The target is the bacterial ribosomal silencing factor RsfS.

Target sequence: MTSDELVKKIADLALDKKAKQITILNLKEIIDYADYFILMTGESSLQIKAISDHIEDELAKQGIKAYSKEGYDYLRWVLLDYVDVVVHIFNHETREFYGIERLYADAKMELITEEEL

Starting minibinder sequence: MKVSKESFRDFVRGANEALAQIPEVAEEKGLDLDDVDLDRLESLAAEKFLEKLGYKPNDSPKDYFEDFAELAIYDGDGYEAIEEAVEEVKEEQ

This is the structural model for those sequences.
């Protein structure tokens, strides 16, 4: 599965669990360790856990496993590293405070919404 | 700006530490979380964590991350940030 296909699959899986503000940052010409970041917001720790578990469980069915995972024990900022695609699942306050999308303001940004199916 | 993936993962771990132990630290310090604005306490803990890493108050997030690849992030930096945030809120009570 290409990174282009993987990031779109992850976006779809995030929508299955009602993740909000799903944002894809295209980093292919900006950094050398990943092609995409995909950012999303969960409205509670339980939802962040559900989003994270759903992404991992569904990708594992296709033989795709995260290289590493951070923050899962605390559910405020979960990072799933799929090598070419890095998933960031935040609560709202943590996302606003750190503002990592501003770090990559030069990246092409795609907003994913349910209405654009 | 260039950031190593390992430094980014270490930062995410530290940021989570700065938030996740708030109930334990509040209990230890005698702060009743029912009496506080938890969102503010979480933001203050994150600010203290950034200060331990050498970032100044009122820096923008972009300014924080320009030197990110040179960060040294140690176990316990998040915990110490929580302690400082809880004490500050407690003194405001």
């Amino acid at each position: 599965m290409t990174s282009d296909e993987l990031v779109k699959k992850i976006a779809d899986l995030a929508l299955d669990k009602k993740a909000k503000q799903i944002t894809i940052l295209n980093l292919k010409e900006i950094i050398d360790y990943a092609d995409y970041f995909i950012l999303m917001t969960g409205e509670s720790s339980l939802q962040i856990k559900a989003i994270s578990d759903h992404i991992e469980d569904e990708l594992a069915k296709q033989g795709i496993k995260a290289y590493s995972k951070e923050g899962y024990d605390y559910l405020r900022w979960v990072l799933l590293d799929y090598v070419d695609v890095v998933v960031h699942i935040f609560n709202h306050e943590t996302r606003e405070f750190y503002g990592i999308e501003r770090l990559y303001a030069d990246a092409k940004m795609e907003l994913i919404t349910e209405e654009e199916l | 700006m260039k950031v190593s993936k390992e430094s980014f993962r270490d930062f995410v771990r530290g940021a989570n530490e700065a938030l996740a132990q708030i109930p334990e630290v509040a209990e230890e310090k005698g702060l009743d979380l029912d009496d506080v604005d938890l969102d503010r306490l979480e933001s203050l803990a994150a600010e203290k964590f950034l200060e331990k890493l050498g970032y100044k108050p009122n820096d923008s997030p972009k300014d924080y991350f320009e030197d990110f690849a040179e960060l040294a992030i140690y176990d316990g930096d998040g915990y110490e940030a929580i302690e400082e945030a809880v004490e500050e809120v407690k003194e405001e009570q």

All structures and outcomes here come from a predictive model rather than from measurement, so real binding may differ.

## Round 1

Problem: What does p.Phe49Ala, in the binder's second helix, do to the starting design?

Solution: It is predicted to be harmless, but no help. The model cannot place the binder reliably with or without the aromatic ring, so there are no contacts to compare. The starting design stays.

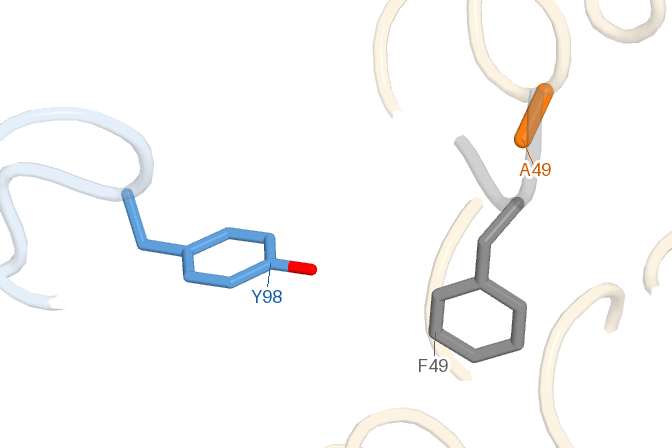
Binder mutation p.Phe49Ala near target Tyr98, with the old side chain gray, the new one orange and target residues blue, as in all close-ups. In every panel, a dashed line is a polar contact in that particular model; some don't hold up in repeat predictions, and the text doesn't count them.

## Round 2

Problem: How does the starting design fare with p.Ala20Phe, in its first helix?

Solution: Computed binding goes down. Neither version docks convincingly, so contacts cannot explain the cost of the larger side chain. Ala20 is kept.

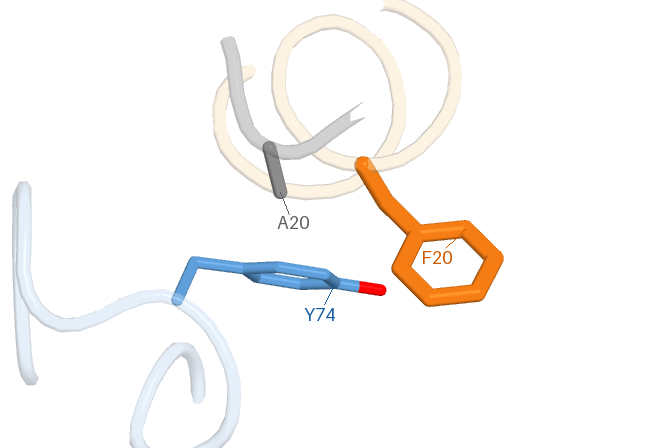
Binder mutation p.Ala20Phe beside target Tyr74.

## Round 3

Problem: What follows from p.Ser7Ile + p.Leu19Phe in the first helix, together with p.Phe68Tyr in the third?

Solution: Computed binding hardly moves. The first helix becomes more hydrophobic and the third gains a hydroxyl, but the binder's placement remains uncertain. None is adopted.

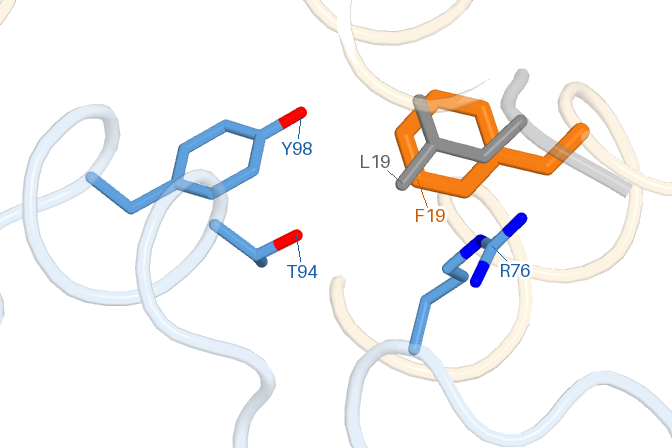
Binder mutation p.Leu19Phe with target Arg76, Thr94 and Tyr98.

## Round 4

Problem: What is the effect of p.Asn16Gln + p.Glu42Asp + p.Ala46Phe, across the first two helices?

Solution: The set is predicted to be very helpful, and becomes the best design so far. The binder now has a well-defined position. Its Gln16 hydrogen-bonds to the backbone of target Trp77, in a strand. Its Asp42 forms a salt bridge with target Arg76 and rests against target Phe97, while its Phe46 packs against the target's helical Phe97 and Tyr98.

Glutamine's extra reach and a new ring against an aromatic patch are both plausible gains, though no mutation can be credited alone.

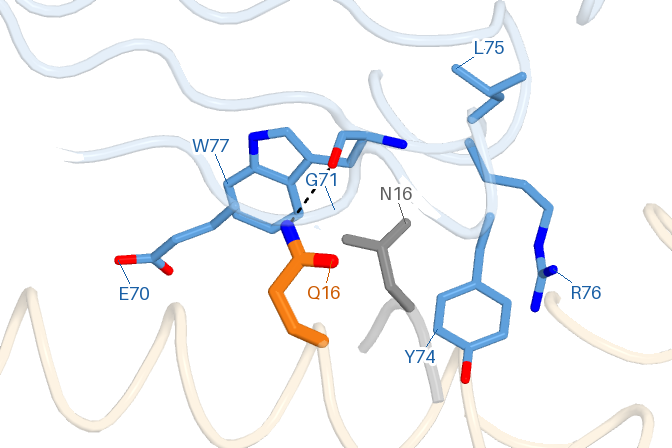
Binder mutation p.Asn16Gln with the target's Glu70, Gly71 and Tyr74 through Trp77.

## Round 5

Problem: How does the best design so far respond to p.Leu19Glu, in the first helix?

Solution: This is expected to hurt badly. Binder Leu19 lay against target Arg76 and Tyr98, with a backbone hydrogen bond to Arg76. With glutamate, the binder has no reliable placement. Despite the nearby arginine, the site seems to need nonpolar bulk, perhaps because a carboxylate is costly to bury. Leu19 stays.

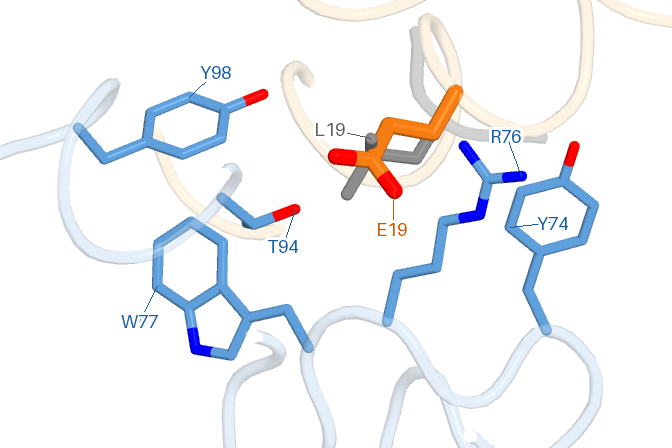
Binder mutation p.Leu19Glu among target Tyr74, Arg76, Trp77, Thr94 and Tyr98.

## Round 6

Problem: What comes of p.Ser4Asn + p.Phe46Tyr + p.Lys62Arg, in the opening loop and the second and third helices?

Solution: The combination is computed to be unfavorable and is dropped. Binder residue 4 only grazes target Tyr33 either way. Binder Tyr46 keeps its aromatic packing and adds a hydrogen bond to the backbone of target Phe97. Binder Arg62 keeps lysine's contact with target Leu103 and salt bridge to Asp106, adding a hydrogen bond to Leu103's backbone.

Elsewhere, binder Phe8 gains target Ile100 and Leu103, binder Phe11 loses Ile100, and binder Asp42 loses Phe97. These shifts do not clearly explain the decline, but extra hydrogen bonds evidently guarantee nothing.

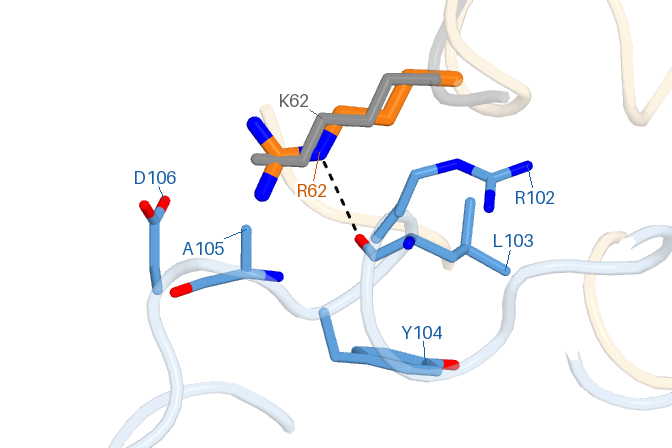
Binder mutation p.Lys62Arg beside target Arg102 through Asp106.

## Round 7

Problem: What happens with p.Lys5Arg in the first helix and p.Leu38Gln + p.Ser43Asn in the second?

Solution: Computed binding falls sharply, and the set is discarded. Binder Lys5, Leu38 and Ser43 touched target Tyr33, Arg76 and Phe97, respectively; now the model cannot settle on an interface. Replacing nonpolar leucine or crowding serine's small site could be responsible, as could the bulkier arginine.

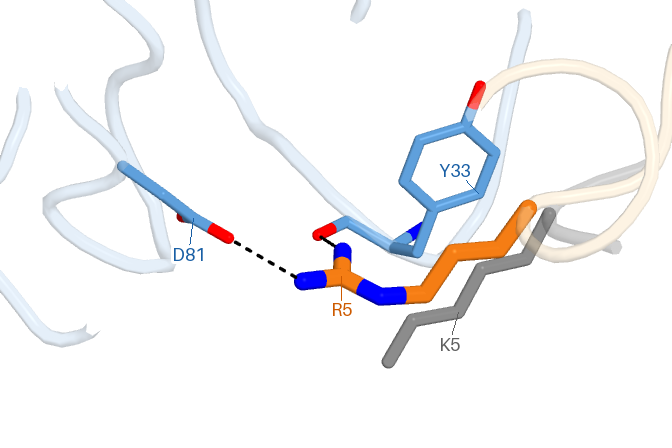
Binder mutation p.Lys5Arg near target Tyr33 and Asp81.

## Round 8

Problem: How do p.Lys2Met + p.Phe46Met + p.Asp59Met, in two loops and the second helix, affect the design?

Solution: They are predicted to be harmful and are left behind. Binder residue 2 stays at the fringe, near target Ile30, and residue 59 loses its faint contact with target Arg102. Binder Met46 still meets target Phe97 and Tyr98, but its neighbors Asp42 and Ser43 lose Phe97, and binder Phe11 loses target Ile100. A flexible chain may support this patch less well than a flat ring, though that change is not isolated.

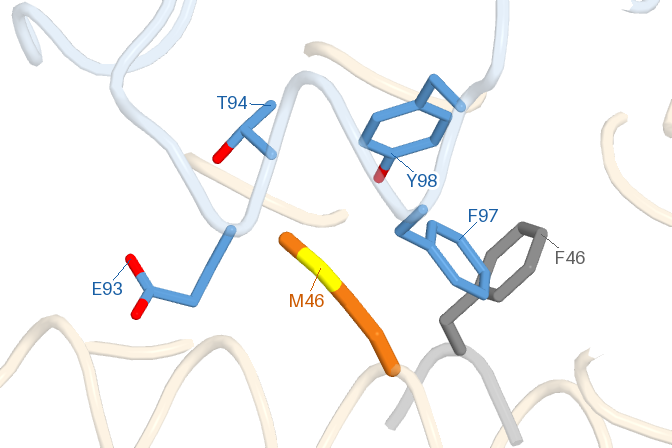
Binder mutation p.Phe46Met with target Glu93, Thr94, Phe97 and Tyr98.

## Round 9

Problem: What about p.Arg9Lys + p.Leu19Thr in the first helix, with p.Asp42Pro in the second?

Solution: Together they are computed to be highly unfavorable, and none is kept. The docking becomes uncertain, and each mutation is a suspect. Lysine shortens the binder residue that paired with target Asp81. Threonine offers less nonpolar surface to target Arg76 and Tyr98. Proline removes the charge that paired with Arg76 and may distort the helix.

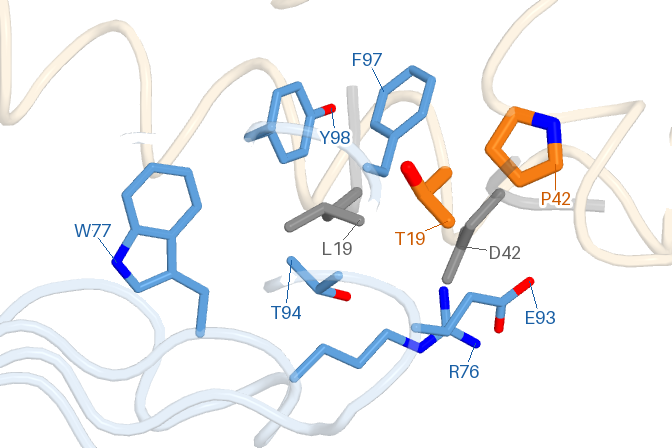
Binder mutations p.Leu19Thr + p.Asp42Pro with target Arg76, Trp77, Phe97 and Tyr98.

## Round 10

Problem: What does p.Leu19Phe do alone in the best design so far?

Solution: Computed binding goes up, and the mutation is carried forward. Binder Phe19 keeps leucine's packing against target Arg76 and Tyr98 and reaches Tyr74 and Thr94 too, although the backbone hydrogen bond to Arg76 disappears. Binder Phe8 gains target Ile100 and Leu103, binder Phe11 loses Ile100, and binder Arg9 adds a hydrogen bond to target Ser68.

The broader ring probably fills this aromatic site better. It brought no gain in round 3, possibly because that design lacked a settled interface.

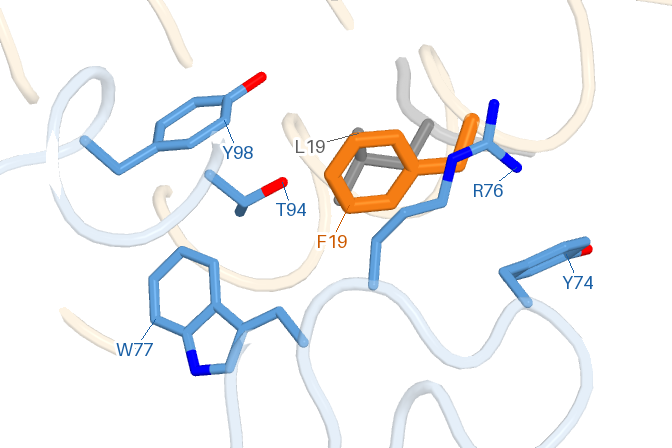
Binder mutation p.Leu19Phe among target Tyr74, Arg76, Trp77, Thr94 and Tyr98.

## Round 11

Problem: What results from p.Pro23Glu in the first helix plus p.Pro61Gly + p.Tyr64Phe in the third?

Solution: The trio is expected to hurt and is not retained. Where proline had no steady contact, binder Glu23 meets target Tyr74 and forms a salt bridge with Arg76. Binder Phe64 sits closer to target Phe97 than tyrosine did, and binder Phe49 and Leu50 join it there, while Phe46 reaches target Thr94.

However, binder Gly61 only skims target Arg102 and Leu103, which proline packed against. Binder Val3, Phe8 and Arg9 also lose target Tyr104, Leu103 and Leu79, respectively. These losses may outweigh the gains.

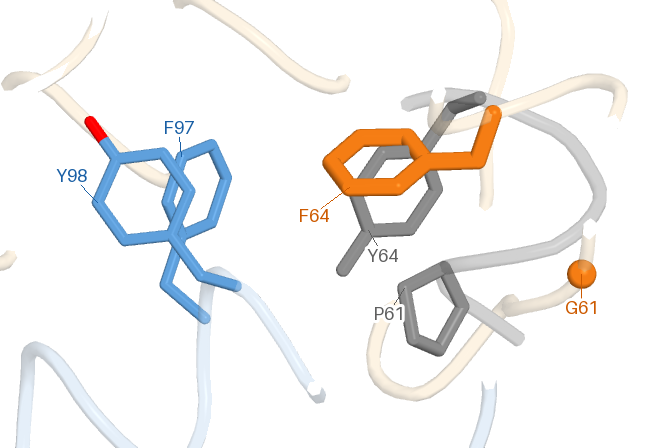
Binder mutations p.Pro61Gly + p.Tyr64Phe near target Phe97 and Tyr98, with the old binder laid onto the new pose.

## Round 12

Problem: What does p.Pro61Gly do by itself?

Solution: It is predicted to be very harmful, so Pro61 stays. The binder no longer docks reliably. Glycine removes the ring that lay against target Arg102 and Leu103 and probably loosens the third helix. The milder decline in round 11 suggests that the accompanying mutations partly compensated.

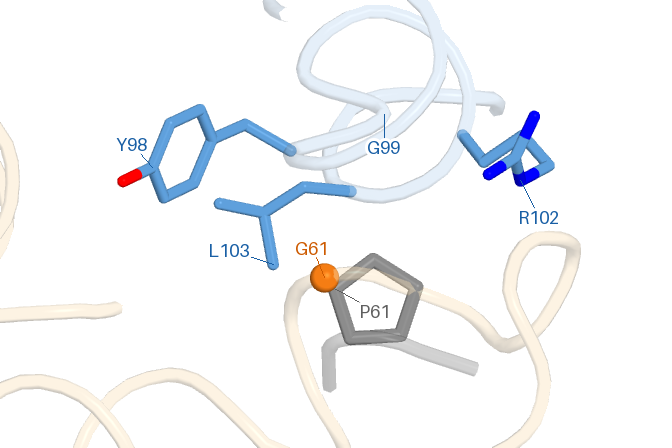
Binder mutation p.Pro61Gly with target Tyr98, Gly99, Arg102 and Leu103.

## Round 13

Problem: How does p.Val3Phe + p.Lys5Ala + p.Arg9Leu, in the opening loop and first helix, turn out?

Solution: Computed binding drops steeply; the set is rejected. No dependable interface remains. Binder Val3 had packed against target Leu103 and Tyr104, with a backbone hydrogen bond to Tyr33, which binder Lys5 also touched. Binder Arg9 had paired with target Glu70 and Asp81, hydrogen-bonded to Ser68 and lain against Leu79. Leucine cannot make those polar links, a likely cost, though crowding at position 3 or trimming position 5 may contribute.

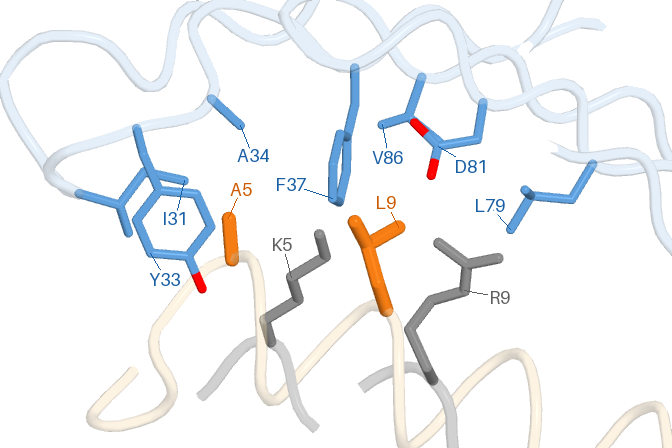
Binder mutations p.Arg9Leu + p.Lys5Ala with target Tyr33, Phe37, Leu79 and Asp81.

## Round 14

Problem: What is the outcome of p.Phe8Leu + p.Gln16Leu + p.Ser43Asp, in the first two helices?

Solution: These are expected to hurt greatly and are set aside. The binder's placement becomes doubtful. Its Phe8 had nestled among target Phe37, His88, Ile100, Leu103 and Tyr104, a pocket leucine may underfill. Binder Leu16 cannot make glutamine's side-chain hydrogen bond to the backbone of target Trp77, and binder Asp43 puts a charge where serine touched target Phe97. Their separate effects are unknown.

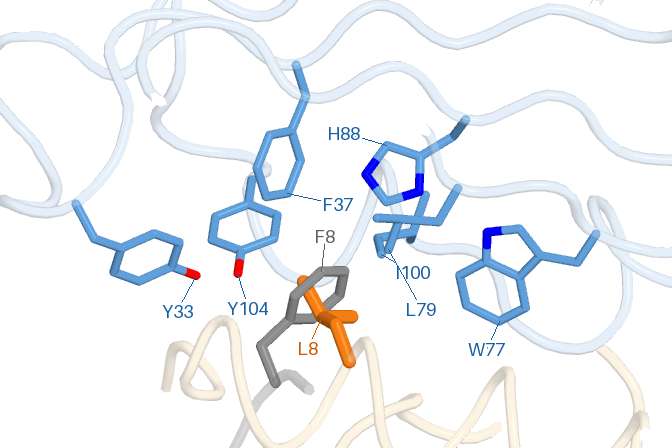
Binder mutation p.Phe8Leu with target Phe37, His88, Ile100 and Tyr104.

## Round 15

Problem: What does p.Pro23Glu in the first helix do alongside p.Asp39Asn + p.Phe49Met in the second?

Solution: The combination is computed to be strongly favorable and becomes the best design so far. Binder Glu23 again gains target Tyr74 and a salt bridge with Arg76. Binder Asp39 sat against target Glu93, like charge against like; neutral Asn39 stays there and hydrogen-bonds to target Asn91 and Glu93. Binder residue 49 has no steady target contact before or after.

Better charge matching plausibly outweighs the contacts lost between binder Gln16 and target Tyr74, and binder Phe19 and target Thr94. The credit belongs to the set.

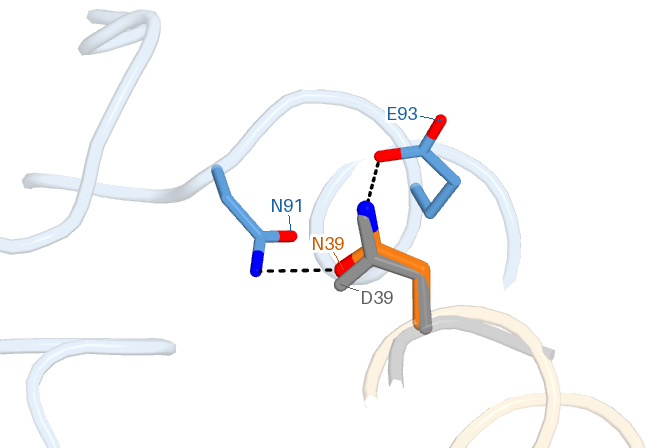
Binder mutation p.Asp39Asn beside target Asn91 and Glu93.

## Round 16

Problem: What follows from p.Lys5Arg + p.Phe8Met + p.Glu23Trp, all in the first helix?

Solution: Computed binding goes down a long way, and none is adopted. The model loses confidence in the docking. Methionine takes the ring out of the pocket around target Phe37, tryptophan cannot form the salt bridge with target Arg76, and arginine alters the residue against target Tyr33. Both Arg5 and the loss of Phe8 have appeared in earlier setbacks, but never alone.

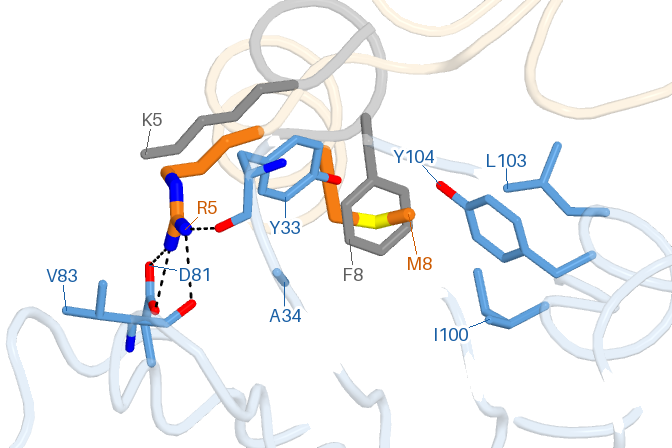
Binder mutations p.Phe8Met + p.Lys5Arg with target Tyr33, Asp81, Ile100, Leu103 and Tyr104.

## Round 17

Problem: What does p.Lys5Gln, in the first helix, do alone?

Solution: It is predicted to be harmless, with no clear gain, so Lys5 stays. Glutamine rests against target Tyr33 as lysine did, suggesting that positive charge is dispensable here. Binder Met1 gains target Ile30, while binder Asn39 loses its hydrogen bond to target Glu93.

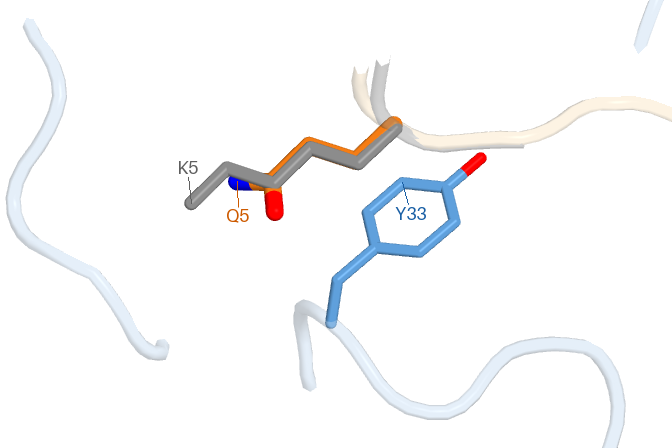
Binder mutation p.Lys5Gln against target Tyr33.

## What the predictions favor

The best design overall comes from round 15, with far better predicted binding than the start and a confidently modelled interface. It carries p.Asn16Gln + p.Leu19Phe + p.Pro23Glu + p.Asp39Asn + p.Glu42Asp + p.Ala46Phe + p.Phe49Met.

Final sequence: MKVSKESFRDFVRGAQEAFAQIEEVAEEKGLDLDDVDLNRLDSLAFEKMLEKLGYKPNDSPKDYFEDFAELAIYDGDGYEAIEEAVEEVKEEQ

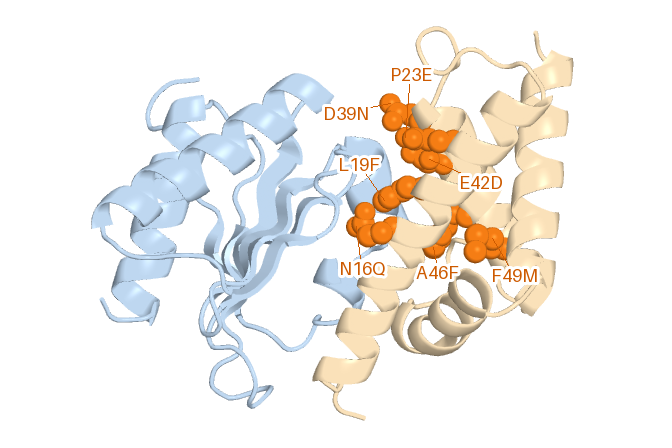
The final complex, with the target pale blue, the binder pale orange and side chains that differ from the start as orange spheres.

The predictions favor aromatic rings at binder position 8, in the pocket around target Phe37 and Tyr104; at 19, against Tyr74, Arg76 and Tyr98; and at 46, against Phe97 and Tyr98. They also favor binder Pro61 against target Arg102 and Leu103.

Around this packing, they favor matched polar groups: binder Arg9 for target Glu70 and Asp81, binder Glu23 and Asp42 for target Arg76, binder Gln16 for the backbone of target Trp77, and neutral binder Asn39 beside target Glu93. Position 5 accepts lysine or glutamine.

The clearest things to avoid are glutamate at binder position 19 and glycine at 61. Replacing the rings at 8 and 46 or removing salt bridges also looks unfavorable, although that evidence comes only from combined mutations.